Mutating a nanobody against a bacterial DNA alkylation repair protein

The target, a bacterial DNA alkylation repair protein or one domain of it: MAKARNVTKQSLEEEVRSALRWLKSHSTKSTLEGMARYAIPSDKAFGVAYKDMKMLGRLLGRDHELAATLWDTGVYEARMVASFVADPSQVTPAQMDRWCKDFDN

The starting nanobody: QVQLVESGGGLVQAGGSLRLSCAASGFTLSNSIAAWYRQAPGKEREWVAAILIDAALAKYADSVKGRFTISRDNAKNTVYLQMNSLKPEDTAVYYCYVYLGVEYWGQGTQVTVSA

Predicted structure:
Amino acid sequence: MAKARNVTKQSLEEEVRSALRWLKSHSTKSTLEGMARYAIPSDKAFGVAYKDMKMLGRLLGRDHELAATLWDTGVYEARMVASFVADPSQVTPAQMDRWCKDFDN
Amino acid sequence: QVQLVESGGGLVQAGGSLRLSCAASGFTLSNSIAAWYRQAPGKEREWVAAILIDAALAKYADSVKGRFTISRDNAKNTVYLQMNSLKPEDTAVYYCYVYLGVEYWGQGTQVTVSA
Repeated sequence: MAKARNVTKQSLEEEVRSALRWLKSHSTKSTLEGMARYAIPSDKAFGVAYKDMKMLGRLLGRDHELAATLWDTGVYEARMVASFVADPSQVTPAQMDRWCKDFDN
Repeated sequence: QVQLVESGGGLVQAGGSLRLSCAASGFTLSNSIAAWYRQAPGKEREWVAAILIDAALAKYADSVKGRFTISRDNAKNTVYLQMNSLKPEDTAVYYCYVYLGVEYWGQGTQVTVSA
């Protein structure tokens, strides 16, 4: 019998870390503008092309817990992916307001 | 030459199991997203499962959760789909898909589940 998958807080953190690793591995010089001597620490942005972020979100599907956890990392690309992965029926007004403000930068 | 080659399909009774393999050649699966799609006769191709190759992150369509497991073996440059508790509704051509900056598709392998 196949081992049952456990979805725990630790497992979710490992999933986020894996998504961040994938995103960072797709950083390009052309999208790294702003990461130079004026950039906030690397947890702010990696410089990943929109097509790669969108593809990751598309292939991950809907998972609101993953989306919320990705958002909480503060990394720009993770927040973009979070917006693609979020379950619209579970987004709270407070969450929506915060996410809209963060996209202004 | 980049190729994805699926294998492991076949005819199986309902309740049975199959393991699909997708071997990649001409590139390394590192930093890729792999997925399985399926297309039943008269239906649109649908997503089944996805995995980040360098990570433990795997996702499944609701219709297969708890029954299917996507996995990888980086040493063999291969992605797998373990399909358990098969139902006639799972009958389809299964396609391997890999994204690494561009999209790659396999030729498909037939899975037929008899009642």

The site was mostly helical, with target W22, M55, L56, L59 and L60 forming a hydrophobic patch among polar residues such as E15, S18, H26, K51, D52 and D63. All three of the binder's CDR loops reached it. Numbering is sequential along each chain, not an antibody scheme, and mutations always refer to the binder. Every structure and outcome here was predicted by a model, and no binding was measured.

The first mutant was S32V+I33L in CDR1, where S32 grazed target W22 and I33 lay against target W22, M55 and L59. Predicted affinity was essentially unchanged. L33 kept those contacts and added target L56, while binder N31 lost a hydrogen bond to target S25. The patch apparently accepted either aliphatic shape.

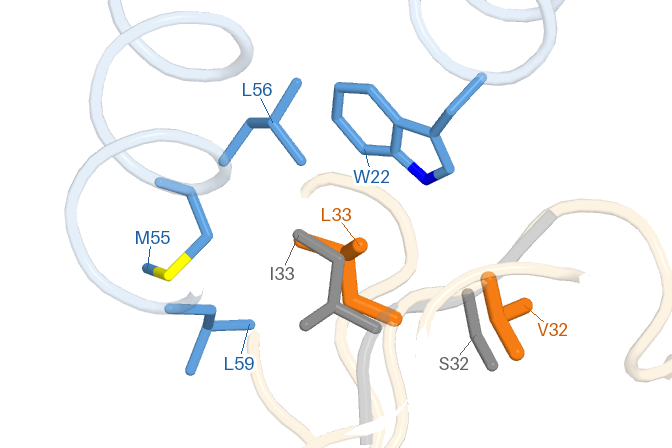
S32V+I33L beside target W22, M55, L56 and L59, with old side chains gray, new ones orange and target residues blue. Each close-up shows one of several predicted models, with close polar atoms joined by dashes; some don't hold up in repeat predictions, and the text doesn't count them.

L52I+Y99K changed CDR2 and CDR3 together. L52 had rested on target W22 and L56, while Y99 lay against target W22, D52 and M55 and hydrogen-bonded to D52. Computed binding went down sharply, and the model could not place the mutant reliably. Lysine might pair with an aspartate, but it lacks the ring that probably fitted this surface.

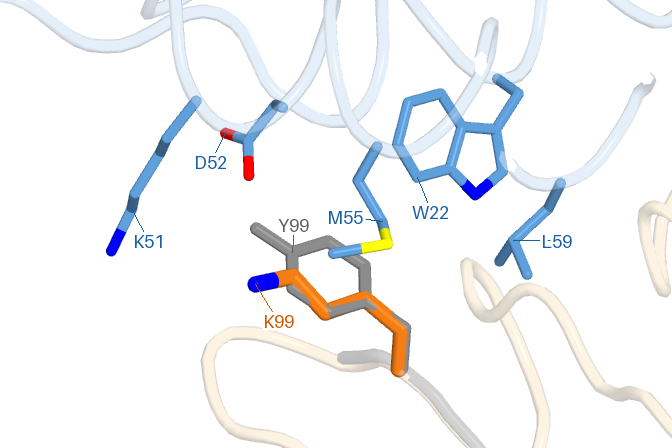
Y99K, overlaid on the earlier design's pose, near target W22, D52 and M55.

Next came S32I+A50K+A55S+L57T. S32 brushed target W22, and in CDR2, A50 touched target L59, A55 target S18, and L57 target E15 and L60. The modelled interaction got weaker. K50 gained a hydrogen bond to the target L59 backbone, but T57 no longer reached target L60, and binder N31 lost hydrogen bonds to target S25 and H26. Those losses may have outweighed the gain.

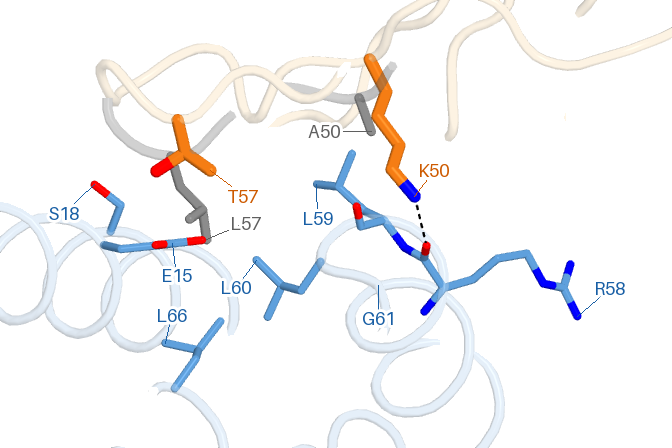
A50K and L57T near target E15, L59 and L60.

A56S+A58Q replaced two CDR2 alanines that had no consistent contact with the target. The mutant ranked about level with the running best, still the starting design. S56 only skimmed target S18 and Q58 found no stable partner, which probably explains the indifference.

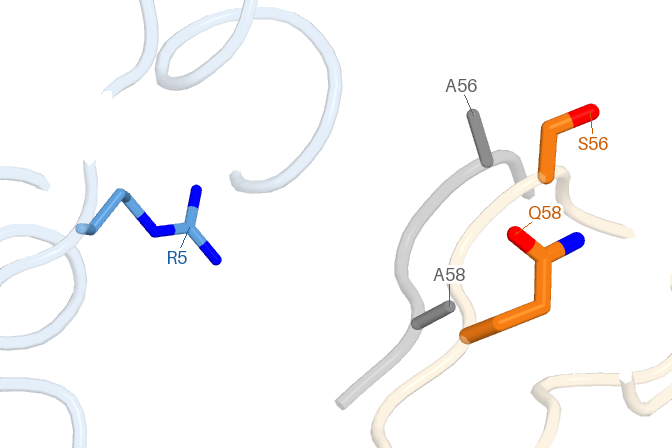
A56S+A58Q, shown with target R5.

In L57I+K59T+Y97F+Y99R, the changes took in L57, on target E15 and L60, and K59, which formed salt bridges with target E15 and D63. In CDR3, Y97 grazed target M55 and Y99 bonded to target D52. Predicted affinity decreased, and the binding geometry was uncertain. Losing either the positive charge at 59 or the ring at 99 could have contributed.

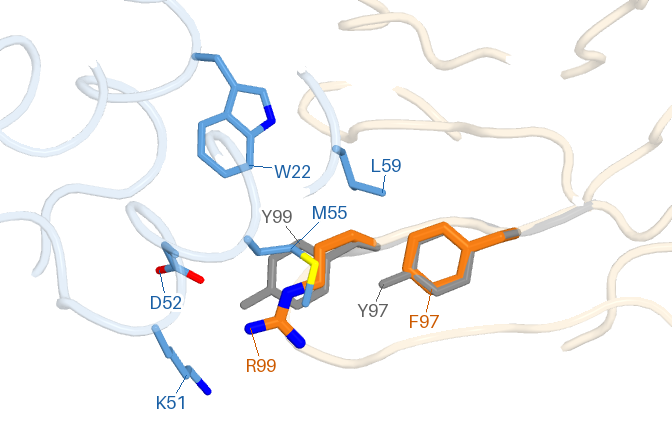
Y97F and Y99R, overlaid on the earlier design's pose, near target W22, D52, M55 and L59.

N31T+Y99V altered a CDR1 residue that hydrogen-bonded to target W22, S25 and H26, along with the tyrosine beside target D52. This mutant was predicted to bind far more weakly and had no dependable placement. Valine is hydrophobic, but probably too short to cover target W22 and M55, and its side chain cannot hydrogen-bond.

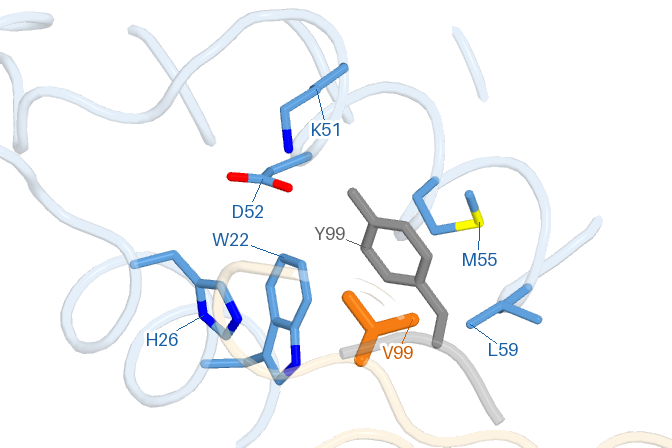
Y99V near target W22, D52 and M55.

L52M+Y99M put methionine in place of both the leucine on target W22 and L56 and the tyrosine on target W22, D52 and M55. It ranked much lower, with no trustworthy complex to inspect. Flexible hydrophobic chains seemingly could not reproduce the original fit.

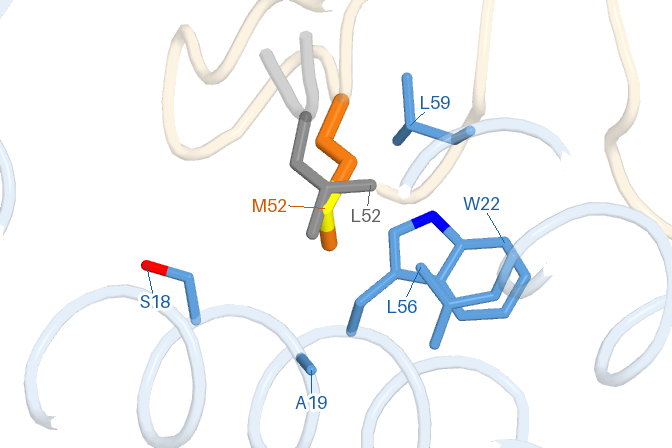
L52M near target W22, L56 and L59.

Y97R+Y99M removed two CDR3 tyrosines, one just touching target M55 and the other lying against it. Computed binding again went down steeply, and the pose was unresolved. Y99M was common to this mutant and the previous one, making it a suspect, though a charge near the hydrophobic patch might also have hurt.

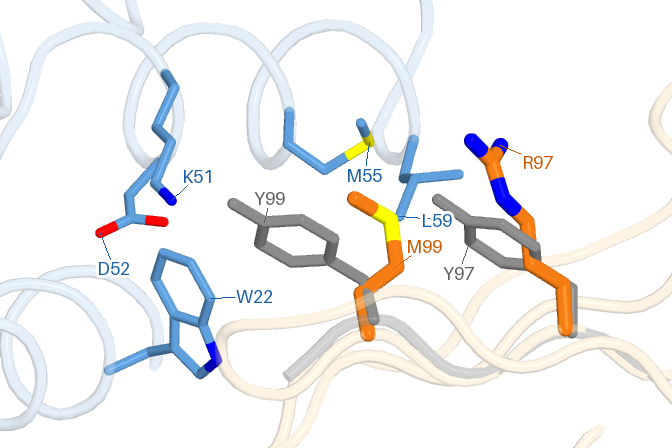
Y97R+Y99M, overlaid on the earlier design's pose, near target W22, D52, M55 and L59.

L57A+Y99F shortened the leucine on target E15 and L60 and removed the tyrosine hydroxyl, the likely donor to target D52. The modelled interaction got much weaker, leaving no reliable contacts. A ring alone may be insufficient at 99, but the loss of bulk at 57 could also explain the result.

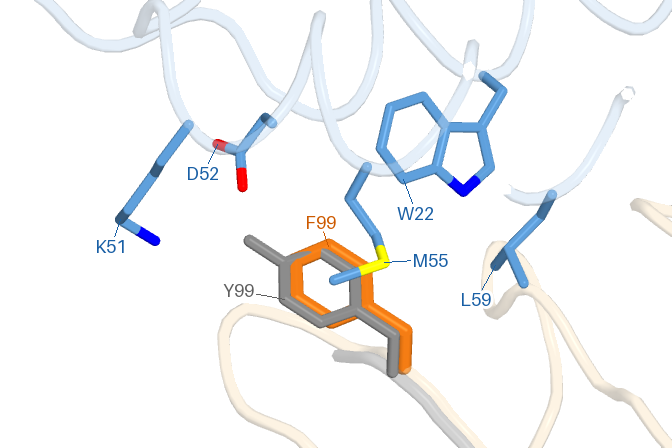
Y99F near target W22, D52 and M55.

Y99S+G101Q changed the same tyrosine and a CDR3 glycine whose backbone hydrogen-bonded to target K51. Predicted affinity decreased greatly, and the model settled on no clear arrangement. Serine kept a hydroxyl, but presumably held it too close to the backbone to stand in for tyrosine's.

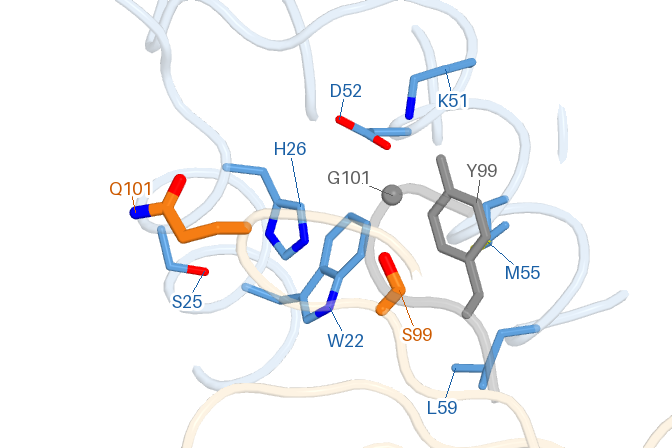
Y99S+G101Q near target W22, K51, D52 and M55.

I33V+I53H trimmed the side chain on target W22, M55 and L59 and replaced a CDR2 residue with no lasting target contact. Computed binding went up, and this mutant became the running best. V33 gave up target M55, but H53 settled against target R21 and W22. Binder D54 gained a hydrogen bond to target S18, and framework W47 gained one to the target L59 backbone. A flat, polar ring plausibly suited the neighboring arginine and tryptophan.

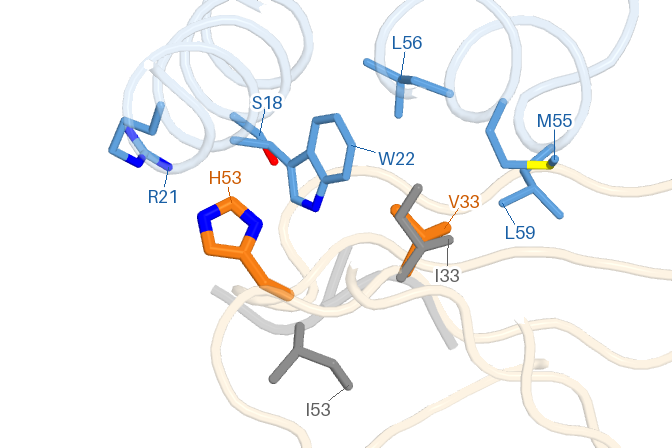
I33V+I53H near target R21, W22, M55 and L59.

On that background, V33I+Y99G restored isoleucine beside target W22 and L59 and deleted the side chain bonded to target D52. The mutant ranked far lower and could not be placed with confidence. Since isoleucine had already been accommodated at 33, the missing tyrosine was the likelier cause.

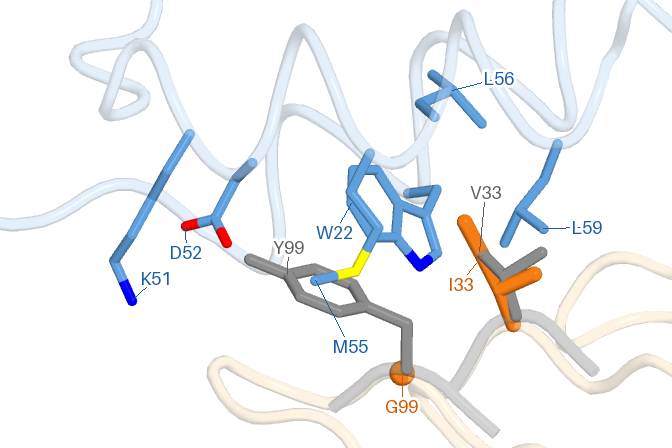
V33I+Y99G near target W22, D52, M55 and L59.

L52Y+G101D changed L52, now nestled among target S18, A19, L56 and L60, and the glycine bonded to target K51. The modelled interaction got far weaker, and its geometry was doubtful. Tyrosine may have been too large for that space, or aspartate may have been repelled by target D52.

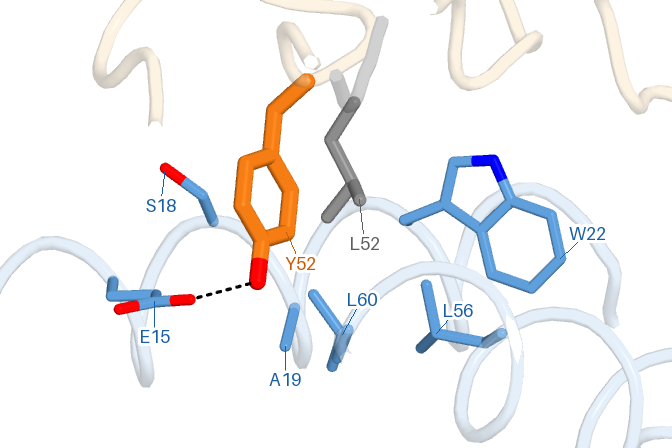
L52Y near target S18, A19, L56 and L60.

L29I+V33I paired a CDR1 position that made no regular target contact with the valine on target W22 and L59. Predicted affinity held about steady. I33 added target L56, while binder W47 lost its hydrogen bond. Reversing I33V at so little cost suggested that H53 accounted for more of the earlier gain.

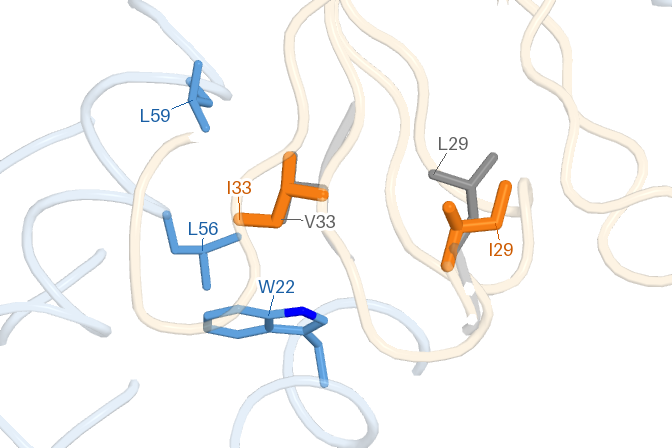
L29I+V33I, shown with target W22, L56 and L59.

L52I+E103W altered the leucine among target S18, A19, L56 and L60 and a CDR3 glutamate resting on target M55. This mutant was predicted to bind much more weakly, with no convincing pose. Isoleucine might have fitted poorly at 52, or tryptophan might have crowded target M55, and the two could not be told apart.

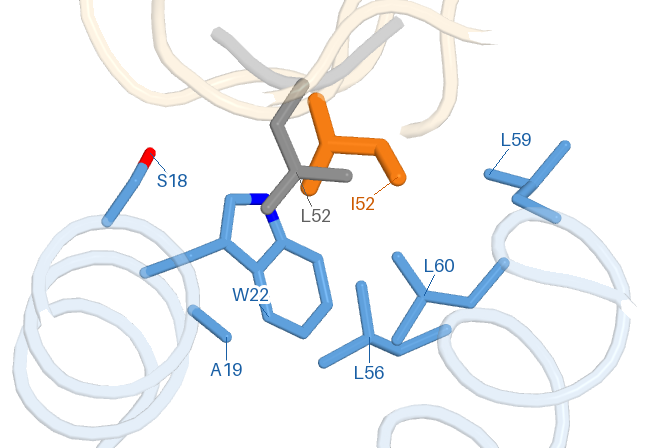
L52I near target S18, A19, L56 and L60.

L52T+A58T+K59R+Y97I changed that leucine again, along with A58, which had no firm contact, and Y97, now on target L59. K59 touched target L60 and formed a salt bridge with target D63, but sat near the like-charged target R5. Predicted affinity increased, making this the running best. T52 traded hydrophobic packing for a hydrogen bond to target S18, and R59 bridged both target E15 and D63 while leaning on target L66. T58 and I97 made only glancing contacts. Arginine's broad charged head plausibly suited the acidic pair, though no mutation here was tested alone.

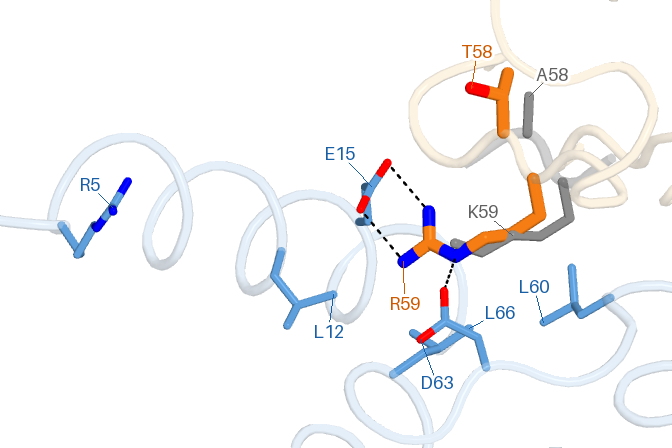
A58T and K59R near target R5, E15, D63 and L66.

S32N+A56I+I97F+L100I changed four lightly engaged residues: S32 by target W22, A56 by target E15, S18 and R21, I97 by target L59, and L100 by target H26. Computed binding went down a long way. Yet I56 now pressed on target E14 and S18, and F97 on target M55 and L59. Binder V33 lost target L56, A50 shifted from target L60 to L59, and H53 lost target R21. Added bulk may have disturbed the fit, although the contacts did not clearly explain so large a drop.

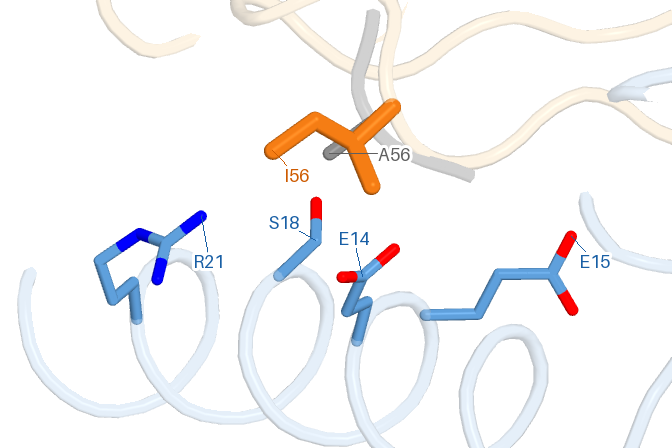
A56I near target E14, E15, S18 and R21.

L100S+G101T replaced the CDR3 leucine skimming target H26 and the glycine bonded to target K51. The mutant was predicted to bind more tightly and became the running best. S100 hydrogen-bonded to target H26 through both side chain and backbone, and T101 preserved the backbone bond to target K51. A small polar residue probably suited the histidine better than leucine had.

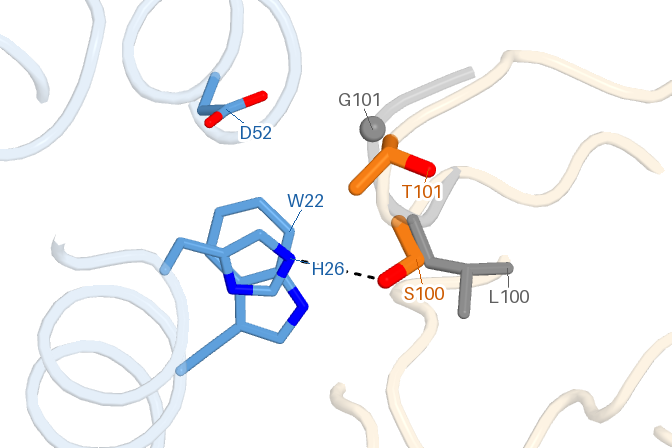
L100S+G101T near target W22, H26 and D52.

That mutant was the best overall. It carried I33V+L52T+I53H+A58T+K59R+Y97I+L100S+G101T, had a confidently modelled interface and ranked far higher than the starting design.

Its sequence: QVQLVESGGGLVQAGGSLRLSCAASGFTLSNSVAAWYRQAPGKEREWVAAITHDAALTRYADSVKGRFTISRDNAKNTVYLQMNSLKPEDTAVYYCIVYSTVEYWGQGTQVTVSA

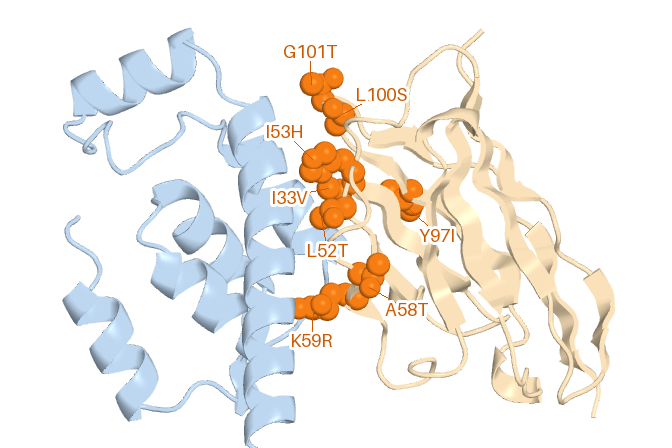
The whole final complex, with the target pale blue, the binder pale orange and side chains that differ from the start as orange spheres.

The predictions favor a binder that covers the target's hydrophobic patch and meets the surrounding polar groups. Tyrosine at binder position 99 lay across target W22 and M55 and bonded to target D52. Every mutant replacing it ranked lower, although each also carried other changes. Position 33 accepted valine, isoleucine or leucine against target W22 and L59. Binder A35, Y37, W47, A50, L57 and I97 completed the cover over target L59 and L60.

Around the patch, the favored combinations placed histidine at binder 53 against target R21 and W22, threonine at 52 beside target S18, arginine at 59 between target E15 and D63, and serine at 100 by target H26. Binder D54 and E103 supplied negative charges opposite target R21 and R58, and the backbone at 101 bonded to target K51.

The predictions argue against replacing Y99 and, less firmly, against shortening L57, removing the positive charge at 59, putting a large ring at 52 or adding bulk at 56 and 97 together. Because mutations always came in groups, these preferences are best supported in the combinations that were modelled.